The target was the bacterial osmotically inducible protein OsmC.

Target sequence: MHIVMNSAEDLDISDFTQPGINIESNDPEAHYSALQMFATSLALCTYSVLASYAEQIEVKADKLAVHMQWRYAEQPFRIDHIEMEIDWPELPESRLQAAQRAAAMCTLHNTLAQPPDVITQVNR

Starting nanobody (VHH), numbered sequentially along the chain: QVQLQESGGGLVQAGGSLRLSCAASGSISSFNNMGWYRQAPGKQREFVAISLPGDGDYAGSVKGRFTISRDNAKNTVYLQMNSLEPEDTAVYYCNVIVGGKQYWGQGTQVTVSA

This is the structural model for those sequences.
Amino acid sequence: MHIVMNSAEDLDISDFTQPGINIESNDPEAHYSALQMFATSLALCTYSVLASYAEQIEVKADKLAVHMQWRYAEQPFRIDHIEMEIDWPELPESRLQAAQRAAAMCTLHNTLAQPPDVITQVNR
Amino acid sequence: QVQLQESGGGLVQAGGSLRLSCAASGSISSFNNMGWYRQAPGKQREFVAISLPGDGDYAGSVKGRFTISRDNAKNTVYLQMNSLEPEDTAVYYCNVIVGGKQYWGQGTQVTVSA
């Protein structure tokens, strides 16, 4: 998997079938940390659903790429807007709407739509 | 593991209808897309339909004649086949991908007579 950071809130992700993770940055002040890992996880979850869909409809997904952008809100500071743009050159135009519906079926999309309870304990 | 069981195949005259069912059991959720394939004698297995949220996705040869639906509570997918033609004669297989692994049923025979 290949990740290019265009900024701290802007990622280009491709080559999902290649082993390992290669990260480059076009922004010297951007660091690949928790929020970038979160965005990457959402993109990878979506890719996995689309790869299964692609296999089922007998379409290649070798050139599938994902562009991720997000924004913050205040009070509390959080991600409140995520845009995912999927570039799938091998997908027939007639299947575009079906692919859109398939992309929404990933577990992380559903988790964000109905957030879990998170219980944190600190022990010494 | 996932087990798939198809039913509802049979002999029907051209222009007729059939409804196929496929019940899934084991480690499956409503987020695993279930679909239908078919294989005619001497041909390769081909995609027919896949269940998605909202509307299904279909092979061009069956679009407008076949309708896929799913009962998520029962993990069962259905294929309503209308306006059947002799060219629809095949063994119909249910399919799902779970954890990157494909699972297939044993198939149900559909025969459309002229």
């Amino acid at each position: 998997m290949h990740i290019v950071m265009n900024s701290a809130e802007d990622l280009d992700i491709s080559d999902f079938t290649q082993p390992g993770i290669n990260i480059e940055s076009n922004d010297p002040e951007a660091h690949y940390s928790a929020l970038q890992m979160f965005a990457t996880s959402l993109a990878l979850c979506t890719y996995s659903v689309l790869a299964s869909y692609a296999e089922q409809i007998e379409v290649k997904a070798d050139k599938l790429a994902v562009h991720m952008q997000w924004r913050y809100a205040e009070q509390p500071f959080r991600i409140d807007h995520i845009e995912m743009e999927i570039d799938w050159p091998e997908l027939p135009e007639s299947r575009l709407q079906a692919a859109q519906r398939a992309a929404a079926m990933c577990t992380l999309h559903n988790t964000l739509a109905q957030p879990p309870d998170v219980i944190t304990q600190v022990n010494r | 593991q996932v087990q798939l069981q198809e039913s509802g195949g049979g002999l029907v005259q051209a222009g007729g209808s059939l409804r196929l069912s496929c019940a899934a059991s084991g480690s499956i959720s409503s987020f695993n897309n279930m679909g239908w394939y078919r294989q005619a004698p001497g041909k390769q297995r081909e995609f027919v339909a896949i269940s998605l949220p909202g509307d299904g996705d279909y092979a061009g040869s069956v679009k407008g004649r076949f309708t896929i639906s799913r009962d998520n509570a029962k993990n069962t997918v259905y294929l309503q086949m209308n306006s059947l033609e002799p060219e629809d004669t095949a063994v119909y297989y249910c399919n799902v991908i779970v954890g990157g692994k494909q699972y297939w049923g044993q198939g149900t025979q559909v025969t459309v007579s002229a």

All structures and binding effects described here were predicted by computation, and none was measured.

Variant I50L + Q102R gave a predicted gain in affinity over the starting design, which had shown no reliable binding pose. In the new model, Leu50 of the binder's CDR2 rested against target Tyr53 and Gln56. Arg102 of CDR3 formed a salt bridge with target Glu55 and hydrogen-bonded to that residue's backbone and to target Gln56. Arginine supplies a positive charge that glutamine lacks, a plausible advantage beside a glutamate, although this variant could not separate the two edits. Both were carried forward, and the variant became the incumbent.

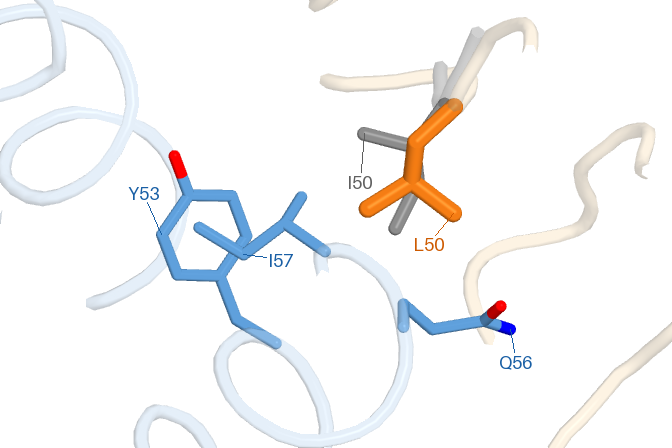
I50L beside target Tyr53, Gln56 and Ile57, with the old side chain in gray, the new one in orange and target residues in blue. Only one of the repeated predictions is pictured each time, with dashes for its possible hydrogen bonds; a bond that most other predictions lack is treated as absent in the text.

Predicted affinity after D57W + I97H stood far below that of the incumbent. The binder's Asp57, in CDR2, had made a salt bridge with target Arg95 and a hydrogen bond to target Tyr53. Ile97, in CDR3, had lain against target Ser52, Glu55 and Gln56. The variant could not be placed with confidence. Tryptophan is bulky and cannot pair with a positive charge, and histidine is more polar than isoleucine, so either edit could have been responsible.

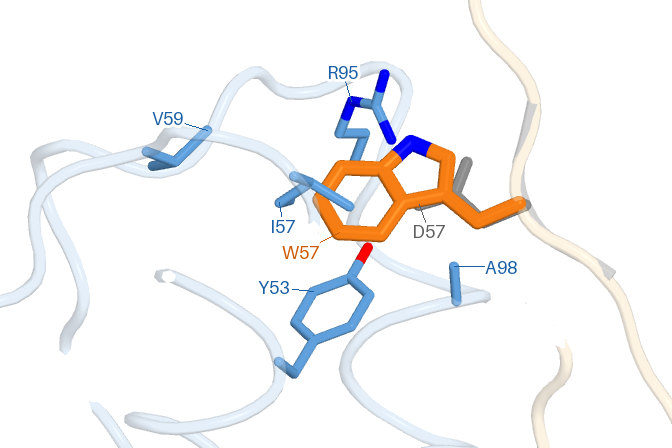
D57W laid onto the earlier design's pose, with target Tyr53, Ile57, Val59, Arg95 and Ala98.

Against the target, the N33Y + Y58V form was predicted to perform worse than the incumbent. The binder's Asn33, in CDR1, had touched target Met105 and hydrogen-bonded through its backbone to target Gln56, while Tyr58 of CDR2 had only grazed target Arg95. No dependable pose emerged. A tyrosine ring may have been too large for position 33, but valine at 58 could also have unsettled the loop.

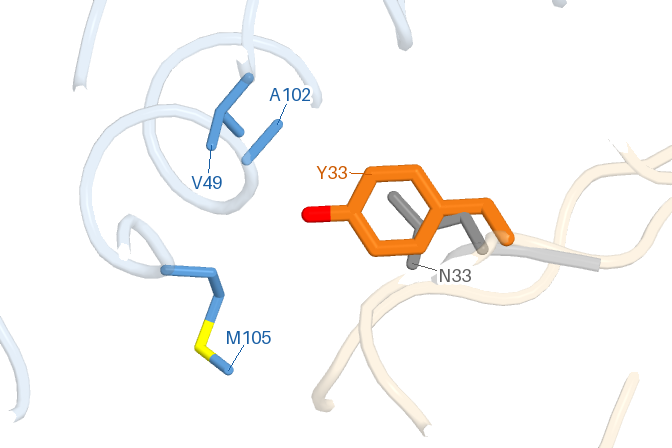
N33Y near target Val49, Ala102 and Met105.

Variant P53A brought a large predicted loss of affinity. The binder's Pro53, in CDR2, had packed against target Met105, with a backbone hydrogen bond to target Arg101. With alanine, the model no longer settled on a pose. Proline restricts the backbone, and this particular incumbent may have depended on that stiffness, though the contacts alone did not establish the cause.

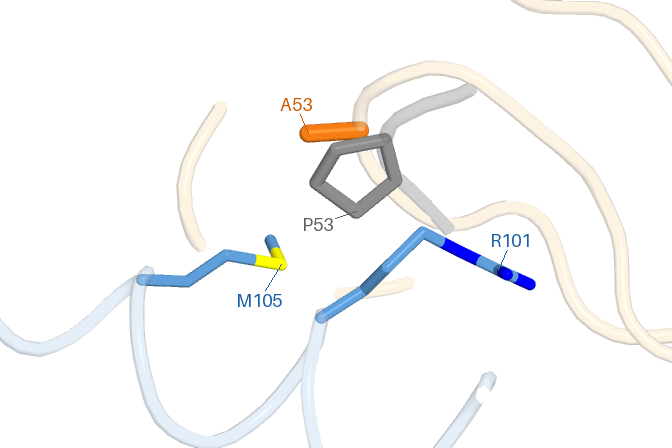
P53A beside target Arg101 and Met105.

Computed affinity after F31N stood level with that of the incumbent. The binder's Phe31, in CDR1, had leaned on target Asn110, whereas Asn31 only brushed target Met105, Thr107 and Asn110. Elsewhere, binder Asn95 and Arg102 lost their hydrogen bonds to target Gln56. The aromatic ring therefore seemed dispensable, but its replacement offered no net benefit here and was not kept.

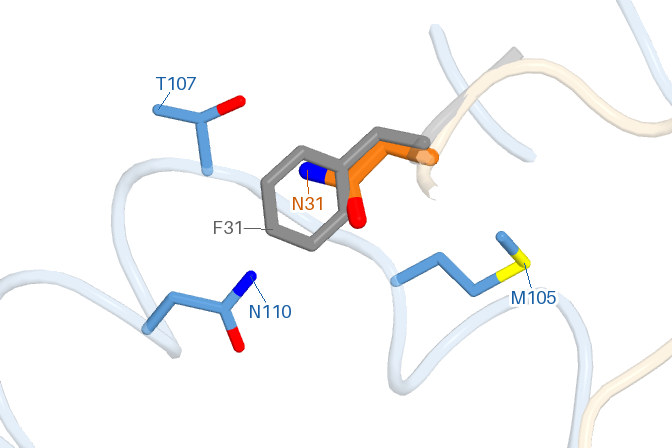
F31N near target Met105, Thr107 and Asn110.

The P53I + A59D form was predicted to perform on a par with the incumbent. Like proline, the binder's Ile53 lay against target Met105 and kept the backbone hydrogen bond to target Arg101, so the ring was not strictly required. In the same loop, Ala59 had been in marginal contact with target Arg95, and Asp59 found no steady partner despite its complementary charge. The incumbent stayed.

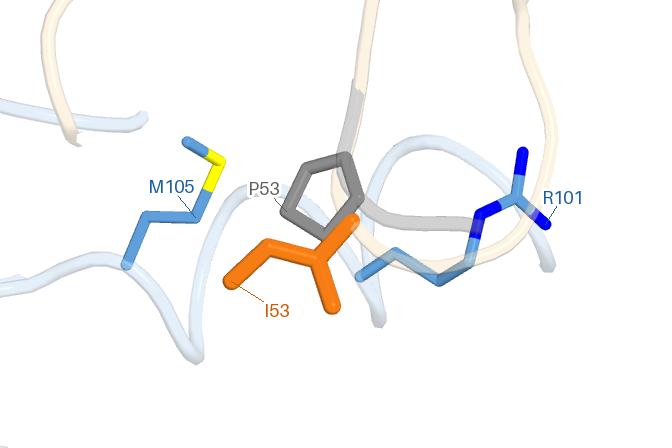
P53I beside target Arg101 and Met105.

Variant V96S + I97V + R102L led to a large predicted loss. All three edits fell in the binder's CDR3. Val96 had scarcely reached target Gln56, but Ile97 had covered target Ser52, Glu55 and Gln56, and Arg102 had supplied the salt bridge to target Glu55. No credible pose remained. Valine offers less packing surface than isoleucine, and leucine has neither the charge nor the hydrogen-bond donors of arginine. The share of each edit was unresolved.

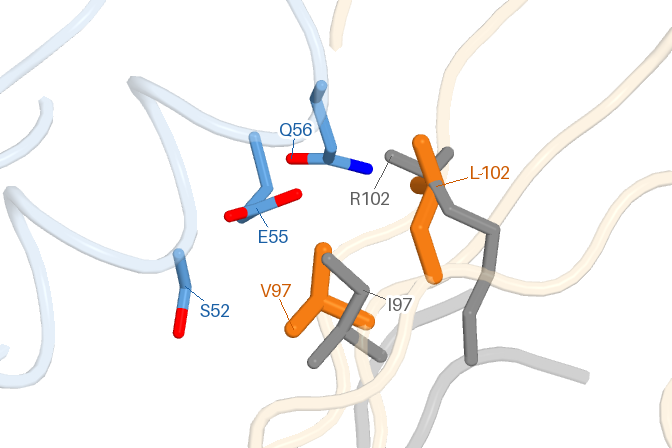
I97V and R102L with target Ser52, Glu55 and Gln56.

Modelled affinity after L50N + Y58W fell far below that of the incumbent. The binder's Leu50 had packed against target Tyr53 and Gln56, while binder Tyr58 had sat at the fringe of target Arg95. The variant's placement was uncertain. A polar amide is probably a poor substitute for leucine against an aromatic ring, although the larger side chain at 58 may also have contributed.

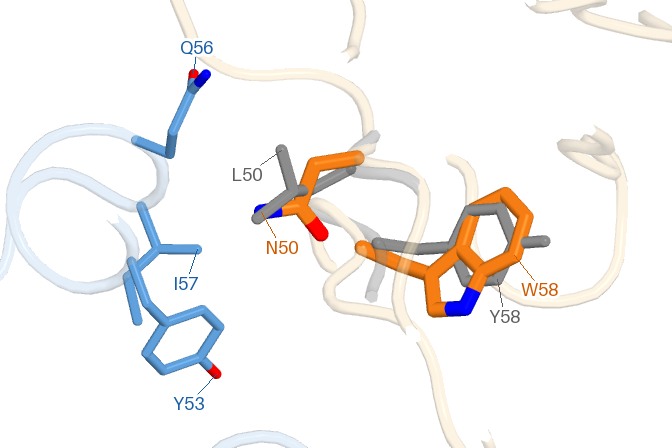
L50N and Y58W laid onto the earlier design's pose, with target Tyr53, Gln56 and Ile57.

Against the target, the N33L form was predicted to perform better than the incumbent. The binder's Leu33 retained the backbone hydrogen bond to target Gln56 and the contact with target Met105, and extended its packing to target Ser52 and Tyr53. Leucine is close to asparagine in shape but nonpolar, which probably suited the space between a tyrosine and a methionine. The gain came even though binder Phe31 stopped packing against target Asn110 and binder Arg102 lost its hydrogen bond to target Gln56. This variant became the incumbent.

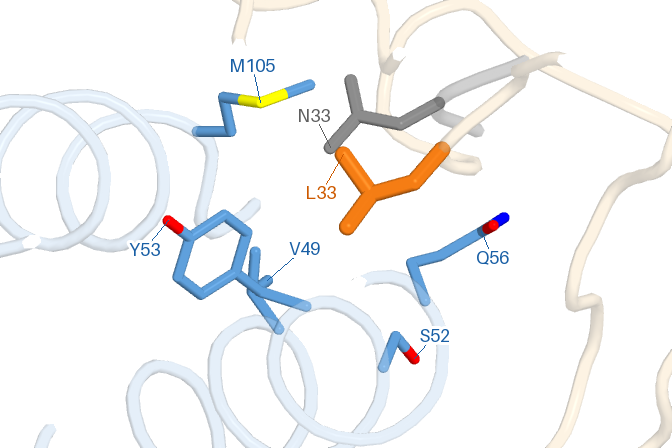
N33L among target Val49, Ser52, Tyr53, Gln56 and Met105.

Variant F31N + P53A produced a predicted gain. The binder's Phe31 had by now only skimmed target Met105 and Thr107, whereas Asn31 hydrogen-bonded to that threonine. Binder Ala53 preserved proline's contacts with target Arg101 and Met105. More of CDR2 also engaged: Leu52 packed against target Met105, and the backbones of Gly56 and Tyr58 hydrogen-bonded to target Arg101 and Arg95, respectively.

Tried singly before Leu33 was present, F31N had been neutral and P53A very damaging. Leu33 may have anchored the binder well enough to make proline unnecessary, or the two edits may have depended on each other. Both passed into the new incumbent.

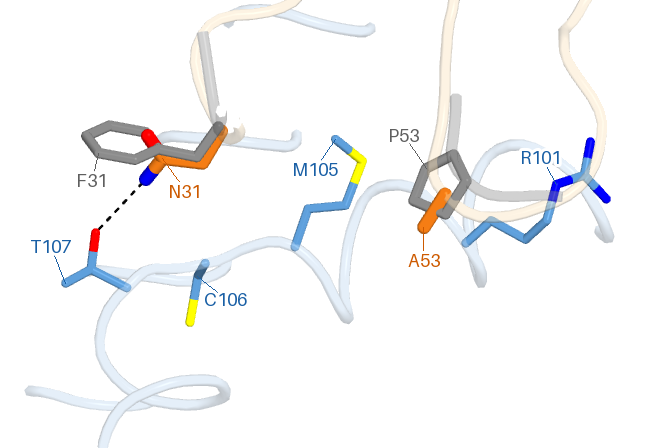
P53A and F31N with target Arg101, Met105, Cys106 and Thr107.

Predicted affinity after N31S + L50I + D55G rose above that of the incumbent. The binder's Ser31 kept the hydrogen bond to target Thr107 and added bonds to the backbone of target Met105 and Thr107, perhaps because its short hydroxyl side chain could approach closely. Binder Ile50, a return to the starting residue, met target Tyr53 and Gln56 as leucine had. Gly55 in CDR2 retained aspartate's backbone hydrogen bond to target Arg101, a contact that needed no side chain. Binder Leu33 also reached target Val49, while binder Gly56 lost its bond to target Arg101. No single edit could be credited, and all three were carried forward.

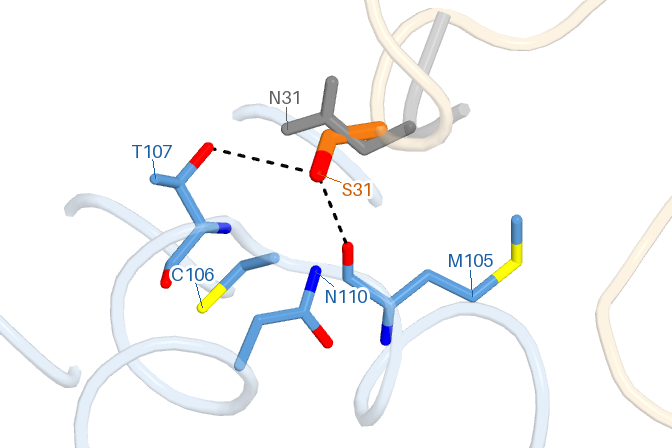
N31S near target Met105, Cys106, Thr107 and Asn110.

The G54D + A59Q form was expected to perform worse than the incumbent. In the binder's CDR2, Gly54 had made only slight contact with target Arg101, and Asp54 formed a salt bridge with it. However, the backbone hydrogen bonds from binder Ala53 and Gly55 to that arginine disappeared, and binder Leu52 gained contact with it while leaving target Tyr53. Binder Gln59 lost alanine's faint contact with target Arg95. The new charge pair apparently did not repay the disturbance to the loop, though the effect of Gln59 was not isolated.

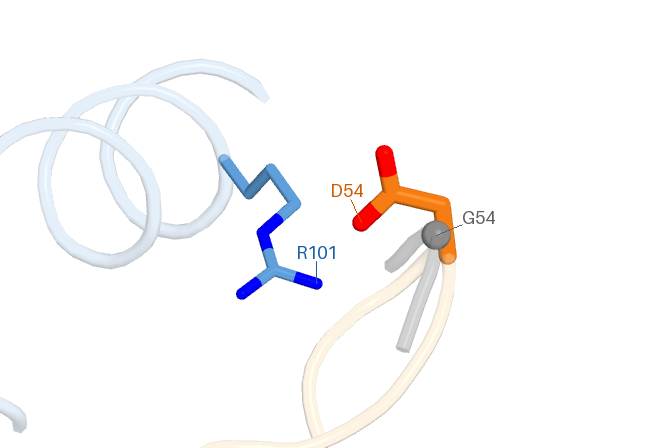
G54D beside target Arg101.

Variant N32D came out at predicted parity. Neither asparagine nor aspartate at this CDR1 position held a steady contact with the target. Binder Tyr37 gained packing against target Glu58, while binder Ser31 lost a hydrogen bond to target Thr107, changes that may have offset each other. The edit was not kept.

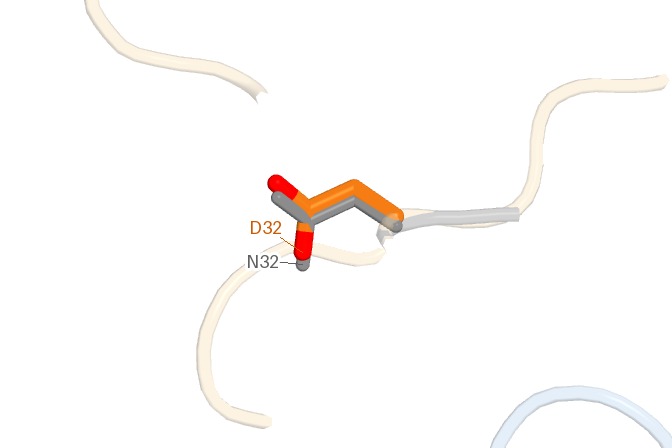
N32D, with no target residue close enough to be drawn.

Computed affinity after S29Q + N32D remained level with that of the incumbent. In the binder's CDR1, Ser29 had lacked a steady partner, and the longer Gln29 just reached target Thr107. Asp32 again made no lasting contact, and binder Ser31 lost its hydrogen bond to the backbone of target Met105. These positions seemed too peripheral to add much, and the incumbent stayed.

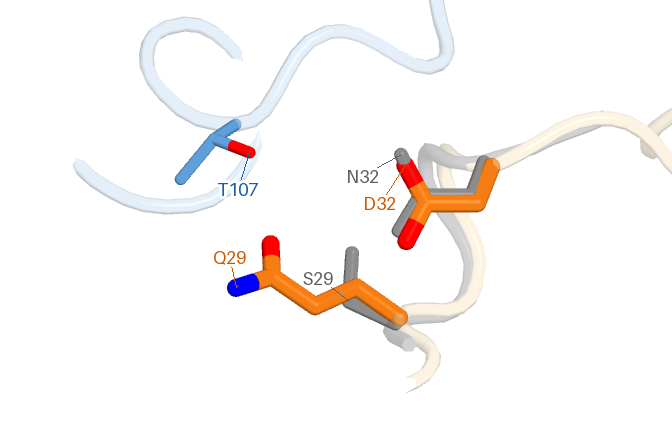
S29Q and N32D, with target Thr107.

Against the target, the L52E + I97H form was predicted to perform far worse than the incumbent. The binder's Leu52 had nestled among target Tyr53, Ala98, Ala102 and Met105, a largely nonpolar patch where burying a glutamate should be costly. Binder Ile97 had again been packed against target Ser52, Glu55 and Gln56. The model found no convincing pose. Every variant that replaced Ile97 had fared badly, but each carried other edits, so its importance remained an inference.

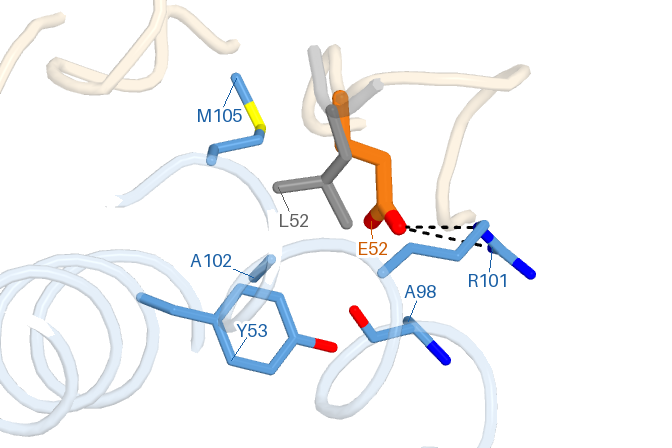
L52E among target Tyr53, Ala98, Arg101, Ala102 and Met105.

Variant S29Y + A53P + G99L resulted in a predicted loss. Binder positions 29 and 99, in CDR1 and CDR3, had no steady target contact before or after, and the restored Pro53 met target Arg101 and Met105 as alanine had. The losses lay elsewhere: binder Ser31 gave up its bond to the backbone of target Met105, binder Leu33 left target Val49, and binder Leu52 left target Met105. The loops may have shifted, but the contacts did not reveal which edit was responsible.

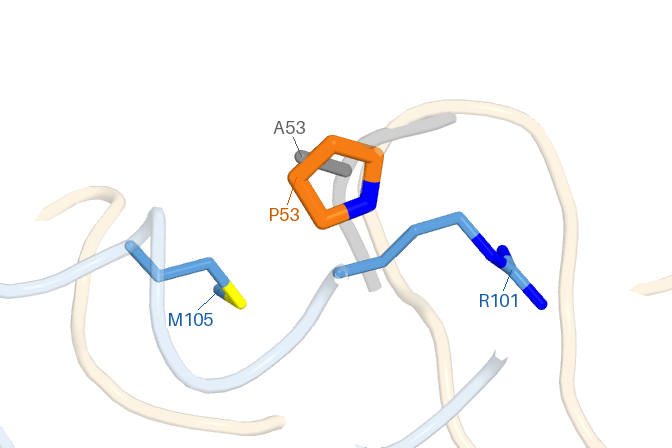
A53P beside target Arg101 and Met105.

Predicted affinity after R102T stood far below that of the incumbent. The binder's Arg102 had held target Glu55 through a salt bridge and a hydrogen bond to the glutamate's backbone. Threonine, short and uncharged, barely reached it. As a lone edit, this was the clearest evidence for a long, positive side chain here, and it agreed with the weaker predictions for the designs carrying glutamine or leucine.

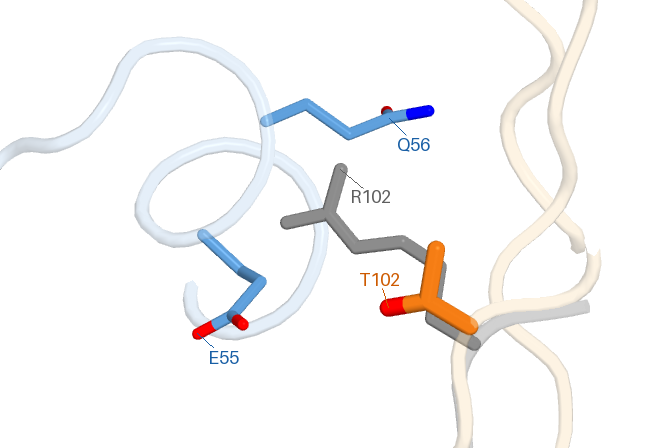
R102T near target Glu55 and Gln56.

The best design overall was the incumbent established by N31S + L50I + D55G. It differed from the start by F31S + N33L + P53A + D55G + Q102R and was predicted to bind far better, with moderate confidence in the modelled interface.

Final sequence: QVQLQESGGGLVQAGGSLRLSCAASGSISSSNLMGWYRQAPGKQREFVAISLAGGGDYAGSVKGRFTISRDNAKNTVYLQMNSLEPEDTAVYYCNVIVGGKRYWGQGTQVTVSA

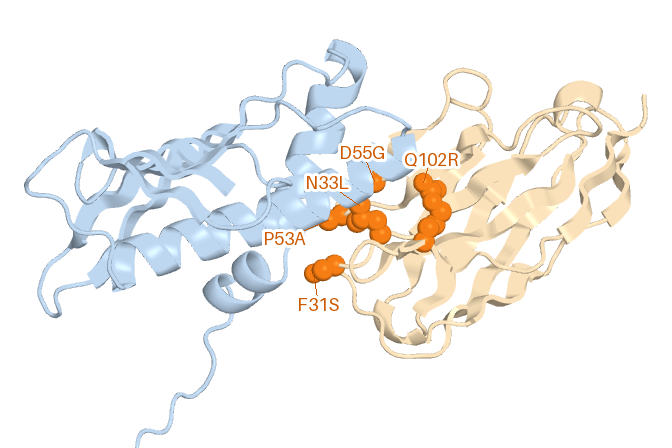
The whole final complex, with the target in pale blue, the binder in pale orange and the side chains that differ from the start as orange spheres.

The predictions favored a nonpolar core against the target's helices, flanked by matched charges. The core comprised binder Leu33 against target Val49, Ser52, Tyr53 and Met105, leucine or isoleucine at binder position 50 against target Tyr53 and Gln56, Leu52 over target Ala98, Ala102 and Met105, and Ile97 beside target Ser52, Glu55 and Gln56. Binder Arg102 paired with target Glu55, and binder Asp57 with target Arg95. Single edits supported Leu33 and Arg102 directly, while the case for the others rested on contacts and combined edits.

Around that core, the models favored a small polar residue at binder position 31 for target Thr107 and the Met105 backbone, and compact residues at 53 to 55 that left the CDR2 backbone available to target Arg101. Target Gln56 was further held by binder Asn95 and the framework residues Tyr37 and Phe47. The predictions argued against polar or charged replacements at binder positions 50, 52 and 97, bulky aromatics at 33 and 57, removing the charge at 102, and adding a salt bridge at the expense of backbone hydrogen bonds. Edits at 29, 32, 59 and 99 showed no predicted benefit, and the preference at 53 depended on the rest of the binder.